User: Which surface of small ubiquitin-related modifier 3 does this antibody Fv cover?

Target: MSEEKPREGVKTENDHINLKVAGQDGSVVQFKIKRHTPLSKLMKAYCERQGLSIRQIRFRFDGQPINETDTPAQLEMEDEDTIDVFQQQTGGSC

Starting Fv: VH: QVQLVQSGAEVKKPGASVKVSCKASGYTFTNYVMHWVRQAPGQGLEWMGYIIIIRGAAKYNEKFRGKATMTSDTSASTAYMELSSLRSDDTAVYYCARSLLGERYFDYWGQGTTVTVSS VL: DIVMTQSPSTLSASVGDRVTITCKASQDISSYLAWYQQKPGKAPKLLISDASTLQSGVPSRFSGSGSGTEFTLTISSLQPDDFATYFCQQYYRRPRTFGQGTKLEIK

Folding the sequences together gives this model.
């Protein structure tokens, strides 16, 4: 070994991952988030950056709604995964 | 005490389908992801996909999209994998394997289910 | 897909030997690497997660090391129970992929 320090046991469970947020218009915004951080943080940041209200849109991963307390780890998200953004439907959802 | 018990061996003709079950016991079923892995005779291991039990959400290796369908029955603590349009090269041992939600490695495996496809 | 390449494909050794199996990833997978042991007719058994974390109930003669693209599994003093096929597996991203296996045979 070229270094005297013990090799750190790299735990990857809370490493940052890059997630893409894709709008219906084809736009993509990228966010870096730790695997155990609630996705509500990302969703709020997206709305702020885009000038949107959370009430106007919904976030889905693999066709499933993302709940406020869900984390990337809980949804088995990996680096470069895509979150889809949809208009809030008034007649058939919620 | 953790157990994953799979359904028995199946012999099928080309074009048929098969549904393999994997019954879990000894742990909280909904805290885990169930994966399916195949091993053709004398070959290595090939990951097919998973289902996140608490959400009922499946994700597939692209190679098996349209071939495999992964489902679960939370009340029976059982995961299922159905293979459609069977071909002779689908002959393999199929394993279920669990991972704790968010950890992604497989800490327990079922005993395997042999599926043989022959005319 | 991330290709995992194991070497050697077959390893002959005697009880008491120190053996090393290597696994190379086609790209950086950090430490998202597991090692499994499989005996004929049986399901794989998890030995090591996170490249180096020994699983409960696995003998301490097993150890793992590496990060990035190169990983090793070491058995410090081979026992009769250790003759099996060993697989590495990356879980950095989908699809999960396995090495082709290393068959450890008694000499």
């Amino acid at each position: 070994m070229s270094e005297e320090k013990p090799r750190e046991g790299v735990k990857t469970e809370n490493d940052h991952i890059n997630l893409k947020v894709a709008g219906q218009d084809g736009s993509v915004v990228q966010f870096k988030i730790k695997r155990h951080t609630p996705l509500s943080k990302l969703m709020k940041a997206y709305c702020e950056r885009q000038g949107l209200s959370i009430r106007q849109i919904r976030f889905r991963f693999d066709g499933q709604p993302i709940n406020e307390t869900d984390t990337p780890a809980q949804l088995e998200m990996e680096d470069e995964d895509t979150i889809d953004v949809f208009q809030q439907q008034t007649g058939g959802s919620c | 005490q953790v157990q994953l018990v799979q359904s028995g061996a199946e012999v099928k003709k080309p074009g048929a389908s098969v549904k393999v079950s994997c019954k879990a016991s000894g742990y909280t079923f909904t805290n885990y992801v169930m994966h399916w892995v195949r091993q053709a005779p004398g070959q290595g291991l090939e990951w097919m996909g998973y289902i996140i039990i608490i959400r009922g959400a499946a994700k597939y290796n692209e190679k098996f999209r349209g071939k495999a369908t992964m489902t679960s029955d939370t009340s029976a603590s059982t995961a299922y994998m159905e293979l459609s349009s069977l071909r002779s090269d689908d002959t393999a041992v199929y394993y279920c394997a669990r991972s704790l939600l968010g950890e992604r490695y497989f800490d327990y495996w079922g005993q395997g289910t042999t599926v043989t496809v022959s005319s | 897909d991330i290709v995992m390449t194991q070497s050697p494909s077959t390893l002959s050794a005697s009880v008491g030997d120190r053996v090393t199996i290597t696994c190379k990833a086609s790209q950086d997978i950090s430490s998202y690497l597991a090692w499994y042991q499989q005996k004929p007719g049986k399901a794989p058994k998890l030995l090591i997660s996170d490249a180096s974390t020994l699983q409960s109930g696995v003998p301490s003669r097993f150890s793992g090391s590496g990060s990035g693209t190169e990983f090793t599994l070491t058995i410090s003093s081979l026992q009769p129970d250790d003759f099996a096929t060993y697989f590495c597996q990356q879980y950095y991203r989908r699809p999960r992929t396995f090495g082709q296996g290393t068959k450890l045979e008694i000499k």

Reply: It covers an acidic patch, where target loop residues D62, D70, E76, E78, D79 and D81 flank a short helix carrying Q74 and L75. It also reaches the target's N-terminal stretch. Numbering runs sequentially along each chain, with antibody residues marked heavy or light. All structures and binding effects here come from computation, not measurement.

User: Does heavy R104L + light S30D + light R96Y undermine what the starting design does well?

Reply: Yes, predicted binding falls sharply. Heavy R104 in CDR-H3 and light R96 in CDR-L3 both form salt bridges with target E78, while light S30 only grazes target V10 and D15. The variant cannot be placed reliably on the target. Removing positive charge around E78 is a plausible cause, though this round isolates no single swap.

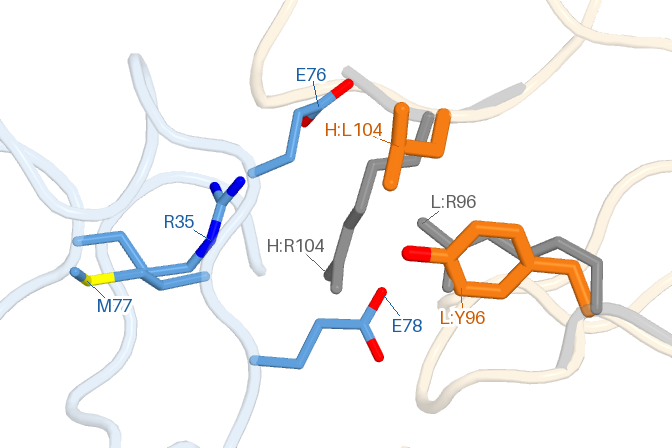
Heavy R104L + light R96Y, overlaid on the earlier pose near target R35 and E78, with old side chains gray, new ones orange and target residues blue. Dashes in these pictures mark polar contacts in a single prediction; some don't hold up in repeat predictions, and the text doesn't count them.

User: With heavy S99R + heavy L101Y + light Y32H, would you call the result a stronger or weaker binder?

Reply: Much weaker, by prediction. Beforehand, heavy S99 brushes target E76, heavy L101 rests against target Q74 and E76, and light Y32 hydrogen-bonds to the backbone of target T12. No dependable pose emerges afterward. The bulkier side chains may crowd CDR-H3, even though arginine's charge suits an acidic neighbor.

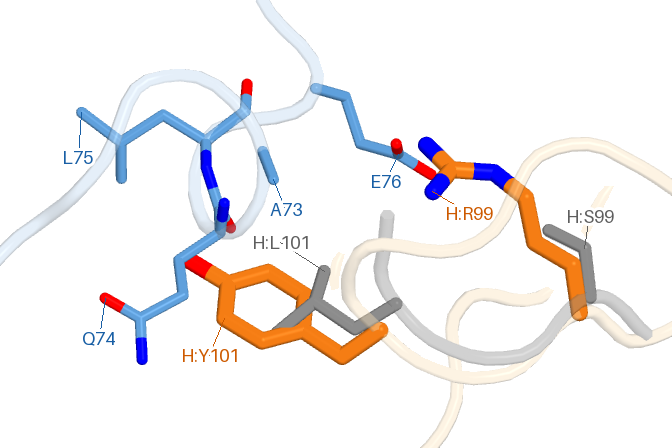
Heavy S99R + heavy L101Y, overlaid on the earlier pose beside target Q74, L75 and E76.

User: Explain whether heavy V33R + heavy R55Y + heavy E103V gains or loses affinity compared with the current lead.

Reply: It loses a great deal of predicted affinity. In the lead, heavy V33 in CDR-H1 lies against target E76, and heavy R55 in CDR-H2 pairs with target D70 while leaning on target L75. The variant's placement is uncertain. Removing heavy E103 could ease repulsion from target E13, but losing a salt bridge and enlarging the valine may cost more.

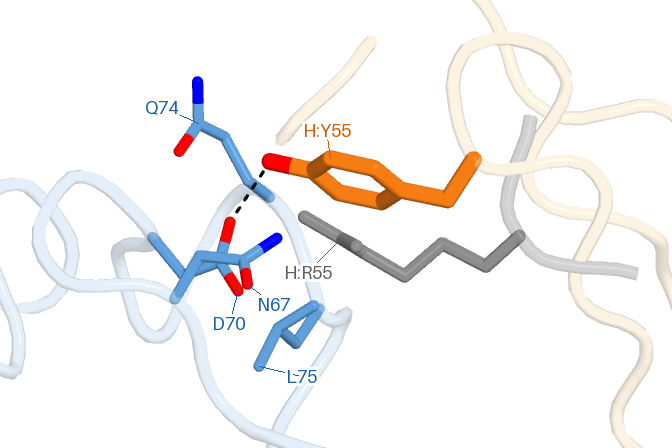
Heavy R55Y beside target D70, Q74 and L75.

User: Light S31A would impair recognition of the target. True?

Reply: Not true; predicted recognition stays steady. This CDR-L1 serine touches target V10, whereas alanine makes no lasting contact. Elsewhere, heavy R55 gains a hydrogen bond to the backbone of target P65. The serine looks dispensable, but the swap is not kept.

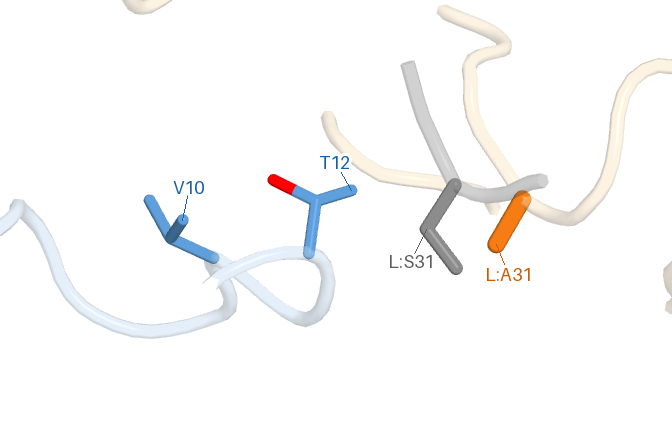
Light S31A beside target V10 and T12.

User: Suppose light S31G + light Y32D is introduced. What happens to binding?

Reply: Little change is predicted. Light S31 loses its contact with target V10, and light Y32 its packing and hydrogen bond at target T12. Neither replacement finds a steady partner, while heavy R55 again bonds to target P65. This edge of the interface seems to contribute little, and the starting design remains the current lead.

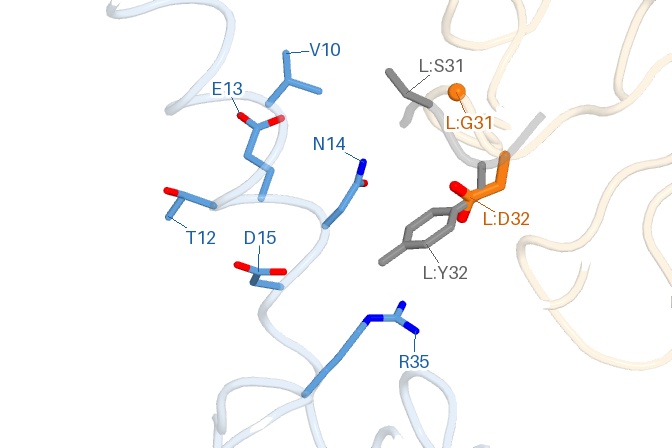
Light S31G + light Y32D near target V10, T12 and E13.

User: Tell me whether heavy L101V gains or loses affinity.

Reply: It gains predicted affinity and becomes the current lead. Leucine in CDR-H3 touches target Q74 and E76, while the shorter valine keeps only Q74. The antibody shifts: heavy Y50 meets target E76 and heavy R55 bonds to the backbone of target P65, although light R93 loses its salt bridge with target D79. A smaller side chain may let the neighboring loop settle better.

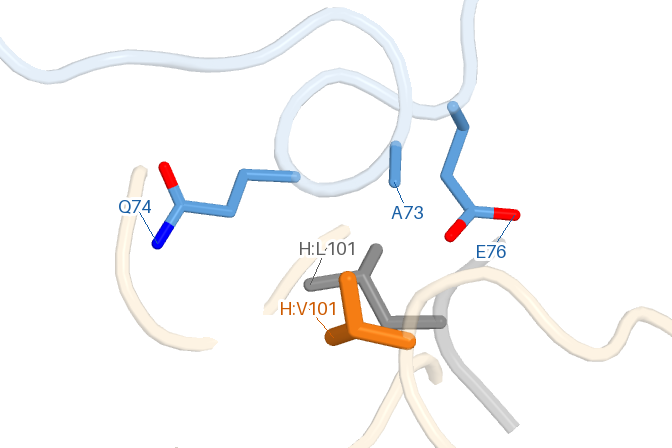
Heavy L101V beside target A73, Q74 and E76.

User: Does heavy I52L + light S30D undermine what the current lead does well?

Reply: No, the prediction is that it builds on it, and both swaps carry forward. The pose moves, but leucine in CDR-H2 lies against target L75 and E76 just as isoleucine does. Light S30 skims target G9 and V10, whereas aspartate sits near the like-charged target E13. These contacts do not explain the gain, and neither swap can take sole credit.

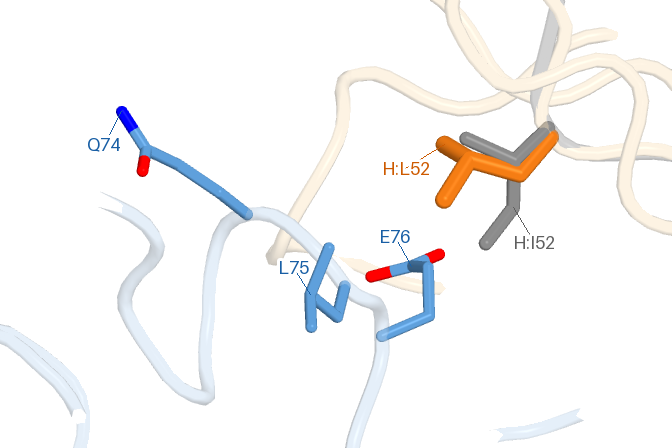
Heavy I52L beside target L75 and E76, with the old binder overlaid on the new pose.

User: Would heavy N31H + heavy R55T + light D50Y make a stronger or weaker binder?

Reply: A far weaker one, as modelled. Heavy R55 hydrogen-bonds to the target backbone at Q64 and P65, pairs with D70 and rests on L75. In the shifted pose, threonine only grazes target Q64 and L75. Light D50 in CDR-L2 trades a salt bridge with target R7 for tyrosine's faint contact with target V10 and N14. Heavy position 31 has no steady partner either way, so the lost arginine and aspartate contacts are the likelier causes.

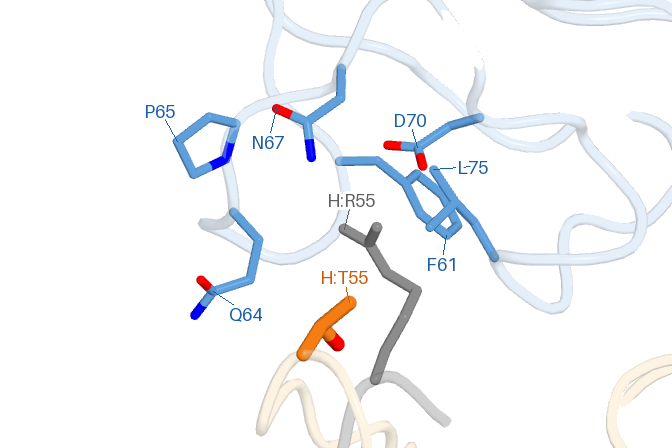
Heavy R55T among target Q64, P65, D70 and L75.

User: Explain whether heavy G26L + heavy V101G + light R94L gains or loses affinity against the current lead.

Reply: Computed affinity drops steeply. Light R94 in CDR-L3 forms salt bridges with target E78 and D81 and hydrogen-bonds to the backbone of target E76, none of which a leucine side chain can do. Glycine removes the heavy V101 side chain that meets target Q74, while heavy G26 has no steady contact to lose. Without a trustworthy new pose or separate swaps, the blame cannot be divided.

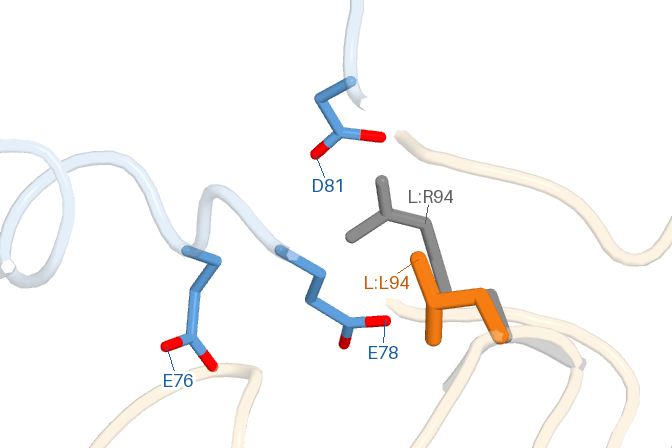
Light R94L, overlaid on the earlier pose near target E76, E78 and D81.

User: Heavy R104E would impair recognition. True?

Reply: True, and severely so in the prediction. This CDR-H3 arginine lies against target E78 and forms a salt bridge with it, despite being close to the positive target R35. Glutamate might seem a good partner for R35, yet the variant has no convincing pose. The inference is that matching the surrounding acidic surface matters more than relieving that repulsion.

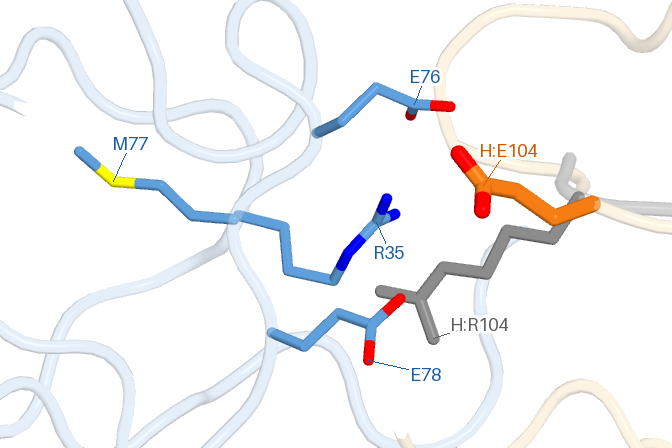
Heavy R104E, overlaid on the earlier pose near target R35 and E78.

User: Suppose heavy N31S is introduced. What happens to binding?

Reply: Expected binding hardly changes, so the current lead stays. The pose shifts, but neither asparagine nor serine at this CDR-H1 position holds a target contact. That fits a mild polar exchange outside the working interface.

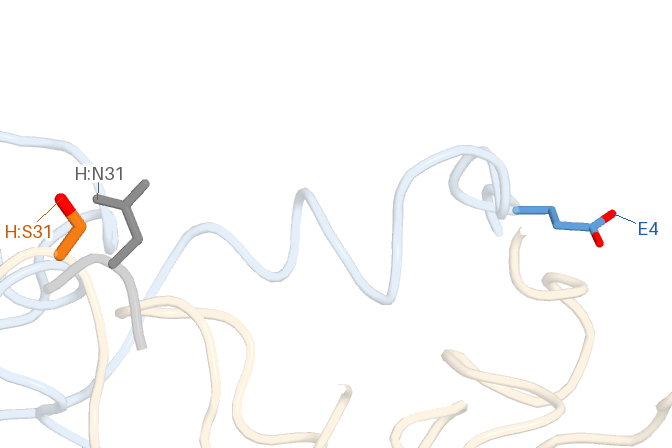
Heavy N31S shown with target E4.

User: Tell me whether light Y32H gains or loses affinity.

Reply: Neither; modelled affinity is about the same, and the lead is unchanged. In the current lead, this CDR-L1 tyrosine only brushes target N14, and histidine does likewise. With so little contact, the choice of ring appears unimportant.

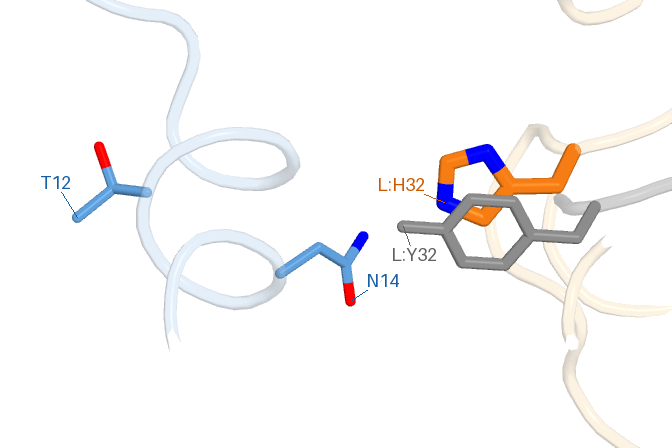
Light Y32H beside target T12 and N14.

User: Does heavy G26H + heavy G56S + heavy G102S undermine the current lead?

Reply: Yes, it badly undermines predicted binding. Heavy G26 has no steady partner and heavy G56 just reaches target Q64, but the backbone of heavy G102 hydrogen-bonds to target R35 and E76. Glycine permits tight approaches and unusual backbone angles, so serine may distort this part of CDR-H3. That remains conjecture, since the swaps come together and yield no reliable pose.

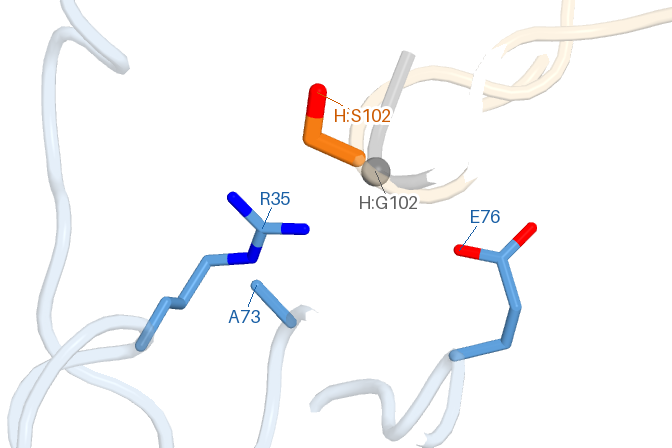
Heavy G102S, overlaid on the earlier pose near target R35, A73 and E76.

User: With heavy V33R + heavy L52N + heavy R55Y, is the binder stronger or weaker?

Reply: Far weaker, the prediction says. In the lead, these residues together cover target L75 and E76, and heavy R55 also holds target Q64, P65 and D70. The new contacts are uncertain, but asparagine offers less nonpolar surface and tyrosine cannot form the salt bridge. Both rounds containing heavy V33R + heavy R55Y fare poorly, though neither separates them.

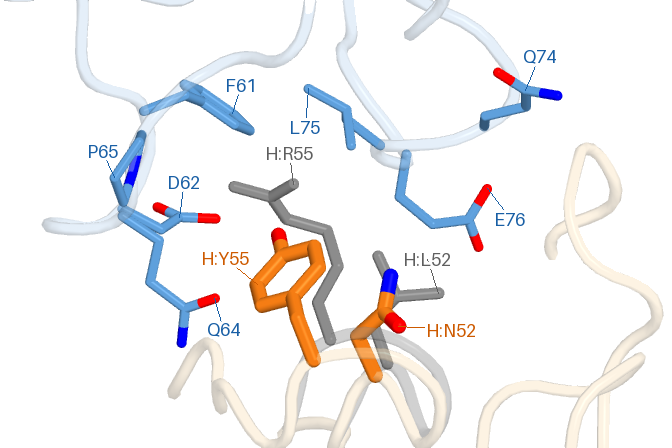
Heavy L52N + heavy R55Y, overlaid on the earlier pose near target Q64, P65, L75 and E76.

User: Explain whether heavy I53P + heavy I54K + light Y32H gains or loses affinity compared with the current lead.

Reply: It gains predicted affinity, and these swaps are kept. Heavy positions 53 and 54 make no steady target contact before or after, and light position 32 loses its faint touch on target N14, so contacts do not explain the result. Light Y32H alone is neutral, which points toward the CDR-H2 pair or the combination. Proline might stiffen the loop, and lysine might favor an acidic target from a distance.

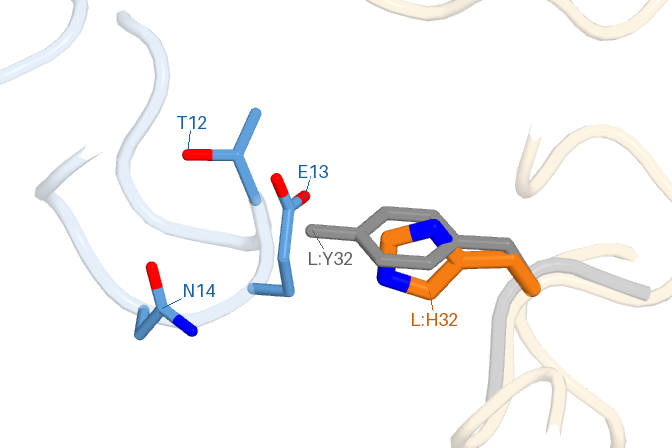
Light Y32H near target T12, E13 and N14.

User: Which design comes out best overall?

Reply: The one carrying heavy I52L + heavy I53P + heavy I54K + heavy L101V + light S30D + light Y32H. Its predicted binding is far better than the starting design's, with moderate confidence in the modelled interface.

Final Fv: VH: QVQLVQSGAEVKKPGASVKVSCKASGYTFTNYVMHWVRQAPGQGLEWMGYILPKRGAAKYNEKFRGKATMTSDTSASTAYMELSSLRSDDTAVYYCARSLVGERYFDYWGQGTTVTVSS VL: DIVMTQSPSTLSASVGDRVTITCKASQDIDSHLAWYQQKPGKAPKLLISDASTLQSGVPSRFSGSGSGTEFTLTISSLQPDDFATYFCQQYYRRPRTFGQGTKLEIK

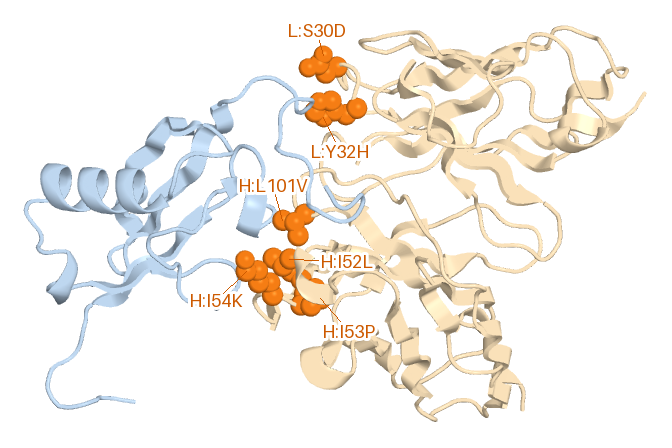
The whole final complex, with the target pale blue, the binder pale orange and side chains that differ from the start as orange spheres.

User: What does this target want from a binder?

Reply: The predictions favor positive side chains facing its acidic loops: light R94 at target E78 and D81, light R96 at target E78, heavy K59 at target D62, and heavy R55 at target D70, where it also reaches the target backbone. They also favor arginine over glutamate at heavy 104, although its salt bridge is absent from the final model.

Around target Q74, L75 and E76, they favor modest nonpolar side chains at heavy V33, L52 and V101, backed by the ring of heavy Y50. Heavy G102 supplies backbone hydrogen bonds to target R35 and E76. Light positions 31 and 32 and heavy position 31 appear tolerant.

The clearest thing to avoid is negative charge at heavy 104. Combined swaps also argue, less directly, against removing the interface arginines, replacing heavy G102, or crowding target E76 with bulky residues, even positive ones.